# Designing a minibinder against Tabinhibitin 3

A protein surface that mixes apolar and charged groups poses a chemical problem: a binder gains by covering the former, but pays for stripping water from the latter unless it supplies new partners. The site on Tabinhibitin 3, from the horsefly Tabanus yao, is such a surface. Every structure and binding outcome discussed here is computed rather than measured.

Target sequence: VDYCRLSCPEGRDHVGCRNAGFGAHCGSNPQTPKLHQEHIKMVLQKTNWLRGVVAEGSFCYPKAARMPVLVWDDDLANLASLHTKGCVTETNKCRSTERFHSPGQSSYEISGDTLPSAMDILNFALRDWYLQKDNLTRKDIGSYPAGEDKGLKNMANLISDKVTAIGCGLTHWEEGKLKRALFTCNFSSSNVPGHPIYQRGDNFATKCAKTHPYYKSLCNSDEHIKPNNNV

Starting minibinder: MEVRRLGDNSREFRLGGFLITLTRKPDGSVKFHYRRLDNASSSDPDSLRRAFDFAIDAFLRFVRQ

A model of the two together, with the target as the first chain:
């Protein structure tokens, strides 16, 4: 896909267009290691486990009528990796793919005298995002809040029933003696203020065409879900 | 575990042979910095992960008030 020709909201530059190098904030010795199958499997297992327990009504949340299982998407992952090469958490660059016009995004930063393994960094990030459940209420699930994030955006990304795919990337670099890393995941949909994060139901999966054979609280990977493409 | 307040959104934890600093950023993400204390033995390969798990759990309780 030629991201230089992909239409972006508000005419923003695309993260995948003429952006092969490391950003100015990357200090020294920046590297973007490839995530291996074991990393991908762990991310999928943890996120699908979480979505399953949420669909079943854990954490005093409503049951989810049509929560799909997540699969890995290489385009979302490639764009997450390119985002991390900027070595900054936030950017105004577009991250659309052909299939997903408005991907959601979550990021995690770590620094120290040394860096933990990539597997540890990924686990730390997923735990950080999951623990935002303590800020995400039943009211928020029914109507995603507008305005500045109150520390719930990352959990909302993990449990959106409009998200069917995830892809992540990792960059690490040095600033003097300080080692730094940025881990970012793109989600196939963004949450929309005023709209539900997921559709509640009297029981899980009642609106799935078919449940997943392993994650039985979730819709199968071929469930037809339209992502939020507004904005 | 010893905890020191560095600011409204930042805490320092001393545990498990590490000095861990957690800072909640305006976007809700948590910046993680750590340093291994020079005299601490690092004989357990999972020690950083366990220290982080304790620190992040305690930290999020501190900043949600």
């Amino acid at each position: 896909v030629d991201y230089c020709r992909l239409s972006c909201p508000e005419g923003r530059d695309h993260v995948g267009c003429r952006n092969a190098g490391f950003g100015a904030h990357c200090g020294s010795n920046p590297q973007t290691p490839k995530l291996h199958q074991e990393h991908i499997k762990m991310v999928l297992q943890k996120t699908n486990w979480l979505r399953g327990v949420v669909a079943e009504g854990s954490f005093c949340y409503p049951k989810a009528a049509r929560m799909p299982v997540l699969v890995w998407d290489d385009d979302l992952a490639n764009l997450a990796s390119l985002h991390t090469k900027g070595c900054v958490t936030e950017t105004n660059k577009c991250r659309s793919t052909e299939r997903f016009h408005s991907p959601g995004q979550s990021s995690y930063e770590i620094s120290g005298d040394t860096l933990p393994s990539a597997m540890d960094i990924l686990n730390f990030a997923l735990r950080d995002w999951y623990l935002q459940k303590d800020n995400l209420t039943r009211k928020d699930i029914g109507s995603y809040p507008a305005g500045e994030d109150k520390g719930l955006k990352n959990m909302a990304n993990l449990i959106s029933d409009k998200v069917t795919a995830i892809g992540c990337g990792l960059t690490h670099w040095e600033e003097g003696k300080l080692k730094r890393a940025l881990f970012t995941c793109n989600f196939s949909s963004s949450n929309v203020p005023g709209h539900p994060i997921y559709q509640r139901g009297d029981n899980f999966a009642t609106k799935c065409a078919k449940t997943h054979p392993y994650y039985k609280s979730l819709c199968n990977s071929d469930e037809h879900i339209k992502p939020n493409n507004n904005v | 575990m010893e905890v020191r307040r560095l600011g409204d959104n930042s805490r320092e934890f001393r545990l498990g042979g590490f000095l861990i600093t957690l800072t909640r950023k305006p976007d809700g993400s948590v910046k993680f910095h750590y340093r291994r204390l020079d005299n601490a033995s690092s004989s357990d390969p999972d020690s950083l992960r366990r220290a982080f798990d304790f620190a992040i759990d305690a930290f999020l309780r501190f900043v949600r008030q």

The binder has 65 residues, so any higher residue number belongs to the target. Each candidate is made from the best design so far, the incumbent, and compared with it. We begin with a design that cannot be reliably placed on the target.

## Candidate 1

The binder mutations are G to Y at position 28 in strand 4, F to V at 52 and D to Q at 53 in the helix, and R to S at 64 in the tail. None of the original residues has dependable contacts.

The predicted consequence is that binding stays equally poor. No trustworthy arrangement emerges, and the starting design remains the incumbent.

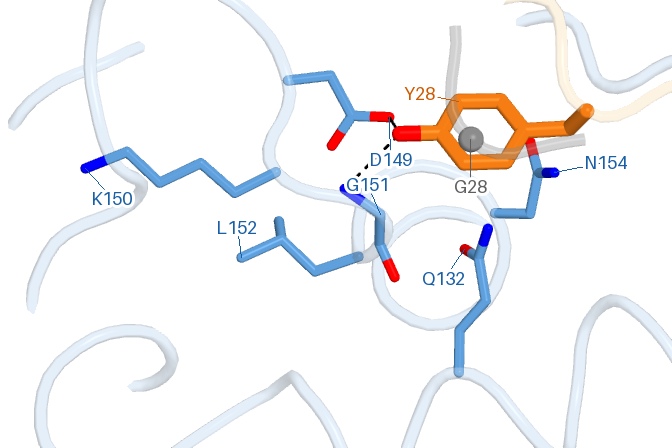
G (gray) to Y (orange) at position 28, with target residues including Q132, D149 and K150 in blue. Here and below, any dashes link polar atoms that lie close in one sampled model; the description keeps to bonds found in a majority of the models.

## Candidate 2

Two neighbours in strand 4 change: V to K at position 30 and K to Q at 31. Neither has an established target partner.

With these installed, the binder is predicted to be just as poor. Shifting the positive charge by one residue leaves the placement unresolved, and the mutations are dropped.

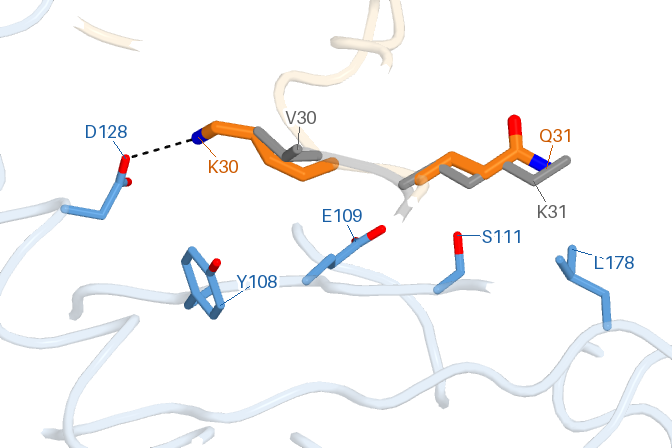
V to K at 30 and K to Q at 31, with the old binder overlaid on the new pose, beside target Y108, E109 and D128.

## Candidate 3

Two aromatic side chains without assignable contacts grow larger: F to W at position 32 in strand 4 and F to W at 52 in the helix.

The double change is computed to be neutral, leaving binding poor. The extra ring surface yields no credible complex, so the incumbent stands.

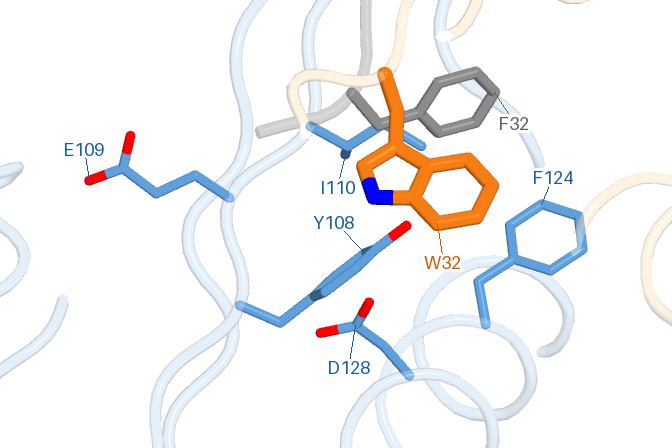
F to W at 32, with target Y108, I110 and F124.

## Candidate 4

This candidate removes two charges, through R to L at position 24 in strand 3 and D to A at 53 in the helix. Their partners, if any, are unknown.

Introducing the pair is expected to leave binding as poor as before. The binder's position is still uncertain, and neither mutation is kept.

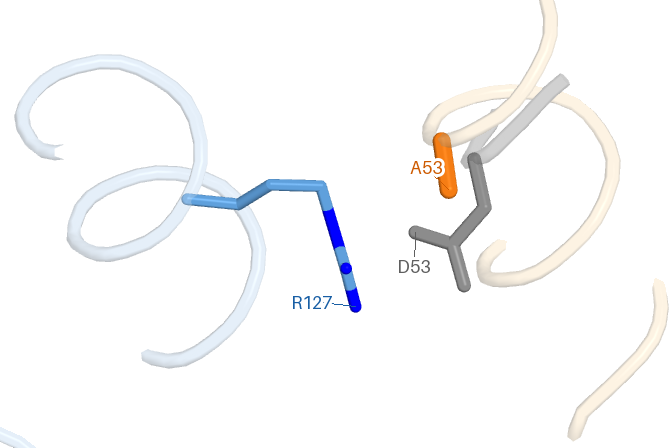
D to A at 53, with target R127.

## Candidate 5

The mutations are H to T at position 33 in strand 4, F to L at 52 and L to I at 60 in the helix, and R to Y at 64 in the tail. Again, there are no reliable starting contacts.

For this set, predicted binding holds about level. With no settled interface to interpret, the starting design stays.

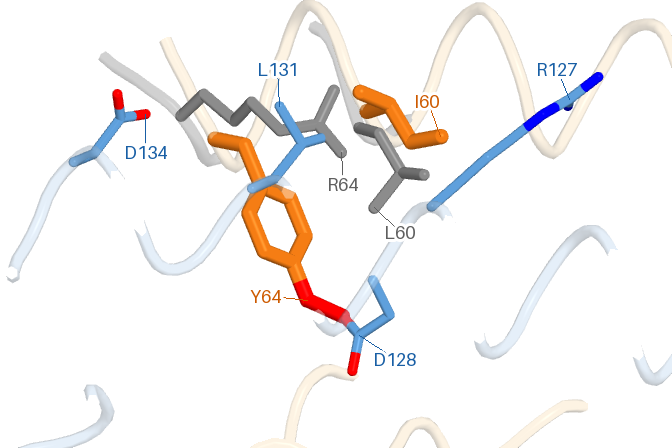
R to Y at 64 and L to I at 60, with the old binder overlaid on the new pose, beside target D128, L131 and D134.

## Candidate 6

Here L to V at position 15 in strand 2 accompanies F to Y at 52 in the helix. Neither old residue has defined target contacts.

With both installed, the model gives a far superior binder, which becomes the incumbent. Y52 rests against target F124 and R127, while V15 makes no lasting contact. The tyrosine may help seat the helix in this background, or the valine may adjust the binder's own packing; the two effects cannot be separated.

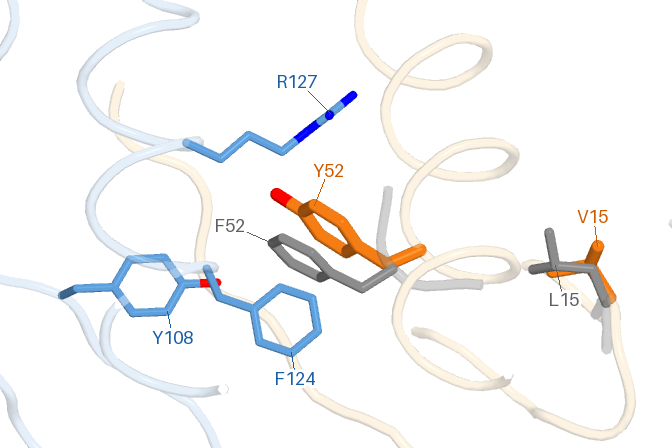
F to Y at 52 and L to V at 15, with target Y108, F124 and R127.

## Candidate 7

Strand 4 takes V to A at position 30 and F to A at 32; the helix takes Y to F at 52 and L to H at 60. Beforehand, the V30 backbone hydrogen-bonds to target D128, and F32 touches I110 and F124 while pairing with the S111 backbone. Y52 meets F124 and R127, and L60 meets L131.

The combined change helps predicted binding and is carried forward. A30 now pairs backbone to backbone with target S107 and E109, and A32 with E109 and S111. F52 covers I110 and F124, while H60 hydrogen-bonds to D128 and still touches L131. Smaller side chains plausibly let the two strands pair more closely, and histidine offers aspartate a polar partner that leucine cannot.

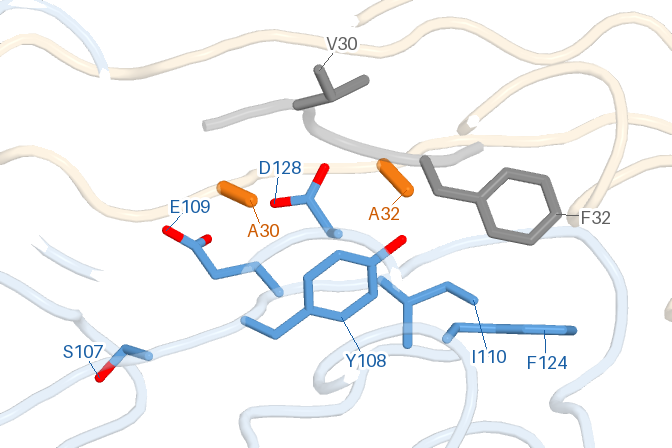
F to A at 32 and V to A at 30, with target S107, Y108, E109 and I110.

## Candidate 8

The helix receives D to A at position 53 and I to L at 56. D53 lies against target R127, and I56 against F124, R127 and D128.

Introducing both raises predicted binding, giving a new incumbent. A53 only grazes R127, L56 lies against R127 and D128, and binder Q65 reaches target K150. These contacts do not clearly explain the gain, although both new residues generally favor helices more than those they replace.

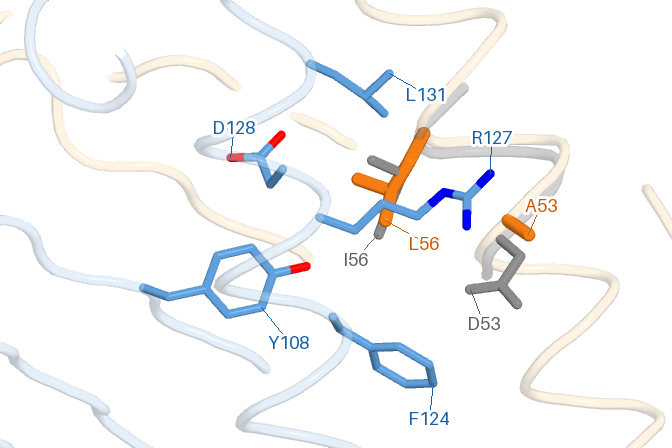
I to L at 56 and D to A at 53, with target F124, R127 and D128.

## Candidate 9

The mutations are R to L at position 24, A to M at 32 and Y to V at 34 in the strands, plus D to E at 57 in the helix. R24 touches target G151, and A32 pairs with the target strand. Y34 lies across I110, S111, G112 and P116 and hydrogen-bonds to T114, while D57 forms a salt bridge with R127.

The computed consequence is that binding worsens greatly, so the incumbent stays. M32 keeps the backbone pairing, but L24 loses contact, V34 gives up most of the tyrosine's packing, and E57 touches L131 instead of bridging to R127. Any of these losses could contribute.

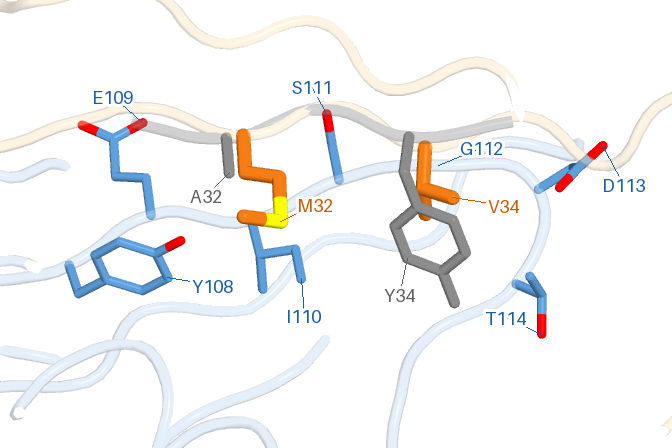
Y to V at 34 and A to M at 32, with target Y108 through T114.

## Candidate 10

Next come V to I at position 3 in strand 1 and D to S at 44 in a loop. Neither original residue consistently touches the target.

With these in place, the binder is expected to be roughly equivalent, and it is not adopted. Both positions remain out of contact. Binder R36 gains a salt bridge to target D113, showing that an added charge pair need not improve a design overall.

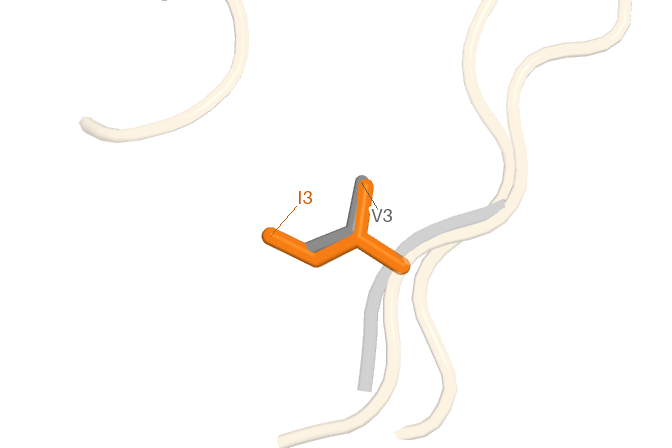
V to I at 3, with no target residue near enough to draw.

## Candidate 11

This candidate combines R to L at position 24 in strand 3 with S to A at 47 and F to Y at 52 in the helix. R24 touches target G151, S47 has no regular partner, and F52 covers I110 and F124.

The change hurts predicted binding severely and is discarded. L24 and A47 make no persistent contact. Y52 keeps F124 but leaves I110 and hydrogen-bonds to Y108. Its hydroxyl may suit the present interface less well than that of candidate 6, but L24, shared with candidate 9, is also a suspect.

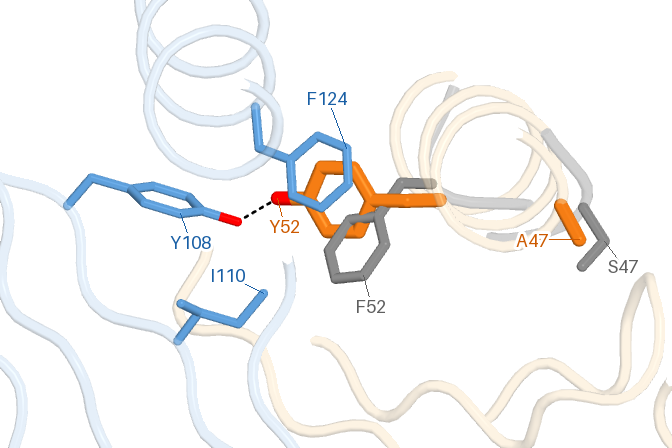
F to Y at 52 and S to A at 47, with target Y108, I110 and F124.

## Candidate 12

Strand 4 regains its original residues through A to V at position 30 and A to F at 32. The alanines pair with the backbone of target S107, E109 and S111 and touch Y108 and I110.

Restoring the larger residues sharply lowers modelled binding, so the alanines stay. V30 loses its strand pairing and touches D128. F32 remains paired and covers I110 and F124, while binder F52 loses I110. The likely cause is crowding, with two rings competing for one patch. This comparison isolates the pair of positions, though neither one individually.

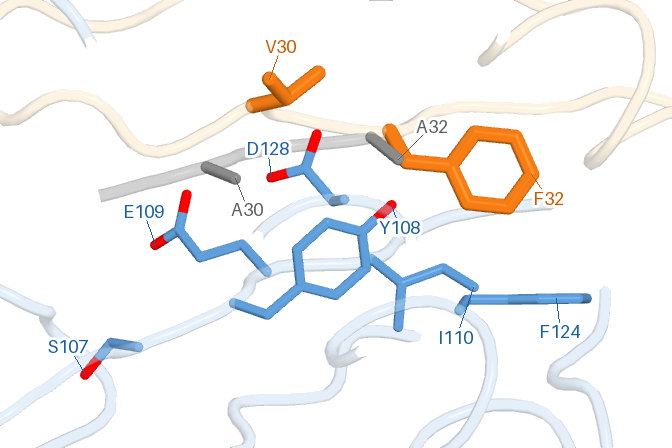
A to F at 32 and A to V at 30, with target Y108, I110, F124 and D128.

## Candidate 13

The mutations are Y to T at position 34 in strand 4, with R to N at 49 and A to Q at 53 in the helix. Y34 reaches from target I110 to P116, R49 touches F124 and forms a salt bridge with D120, and A53 brushes R127.

For this trio, predicted binding becomes far worse, and the incumbent stands. T34 makes hydrogen bonds but lacks the ring's packing, N49 reduces the salt bridge to a hydrogen bond, and Q53 leans on R127. Losing Y34 again accompanies a large decline, which suggests, without proving, that its ring matters.

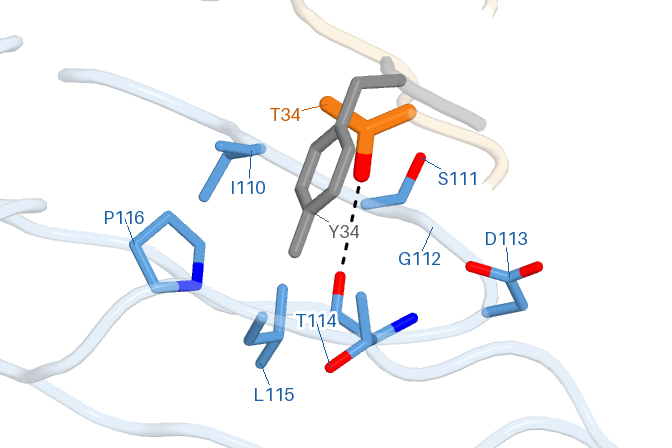
Y to T at 34, with target I110 through P116.

## Candidate 14

A to V at position 30 in strand 4 joins P to A at 45 and H to L at 60 in the helix. A30 pairs with target S107 and E109, P45 skims D120, and H60 hydrogen-bonds to D128 while touching L131 and Q132.

With these installed, the binder is predicted to be far inferior and is set aside. It can no longer be placed reliably, so its new contacts are unknown. Crowding at 30 would agree with candidate 12, and leucine cannot replace the histidine's side-chain hydrogen bonds, but an effect at 45 remains possible.

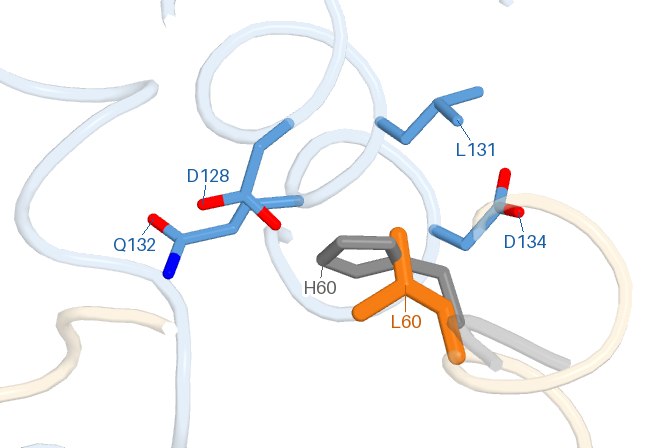
H to L at 60, with target D128, L131, Q132 and D134.

## Candidate 15

The mutations are S to D at position 42 in a loop, with D to A at 46 and F to L at 62 in the helix. None of the old residues has a stable target contact.

The change helps computed binding, and this candidate becomes the incumbent. The new residues also stay out of contact. Elsewhere, binder K31 gains a salt bridge to target E109, and H60 loses its bond to the D128 backbone. The benefit is presumably indirect, and no single mutation can be credited.

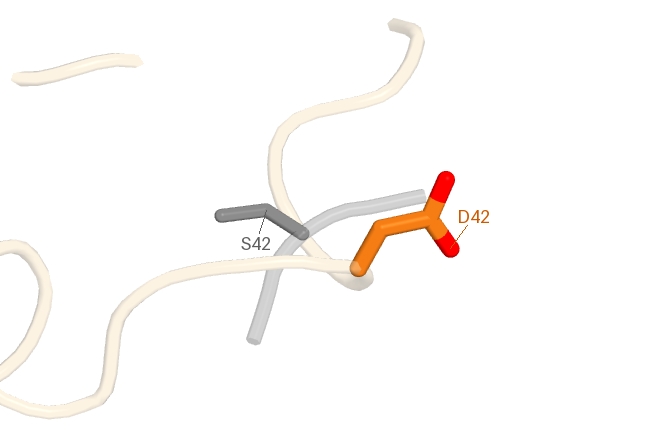
S to D at 42, with no target residue near enough to draw.

## What this target wants from a binder

Candidate 15 is the best design overall, with a confidently modelled interface and far better predicted binding than the start. It carries the new residues V15, A30, A32, D42, A46, A53, L56, H60 and L62.

Final sequence: MEVRRLGDNSREFRVGGFLITLTRKPDGSAKAHYRRLDNASDSDPASLRRAFAFALDAFHRLVRQ

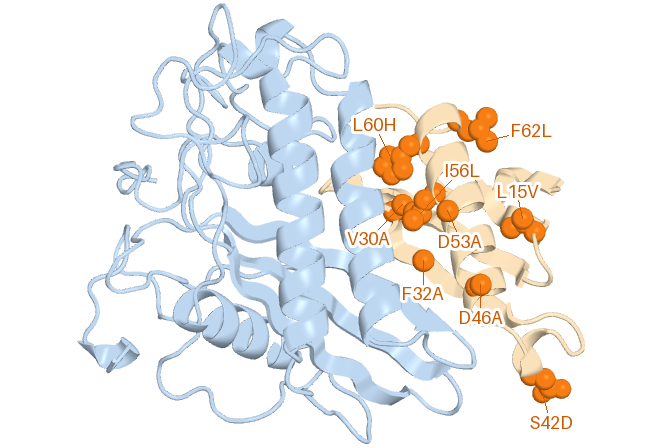
The final complex, with the target pale blue, the binder pale orange and side chains that differ from the start as orange spheres.

The predictions favor a binder strand that pairs with the target backbone at E109 and S111, with small side chains at positions 30 and 32. Lysines at 25 and 31 complement target E109, and tyrosine at 34 supplies both broad packing and hydrogen bonds to T114.

Along the binder helix, the favored design places phenylalanine at 52 over target I110 and F124, with alanine at 53 and leucine at 56 against R127. Polar partners flank this patch: arginine at 49 for D120, aspartate at 57 for R127, and histidine at 60 for D128.

The predictions argue most directly against enlarging positions 30 and 32 together. They also caution against shrinking Y34, disrupting the salt bridges at 49 and 57, placing leucine at 24 or 60, or adding a hydroxyl at 52 in this interface, although each of those changes is seen only alongside others.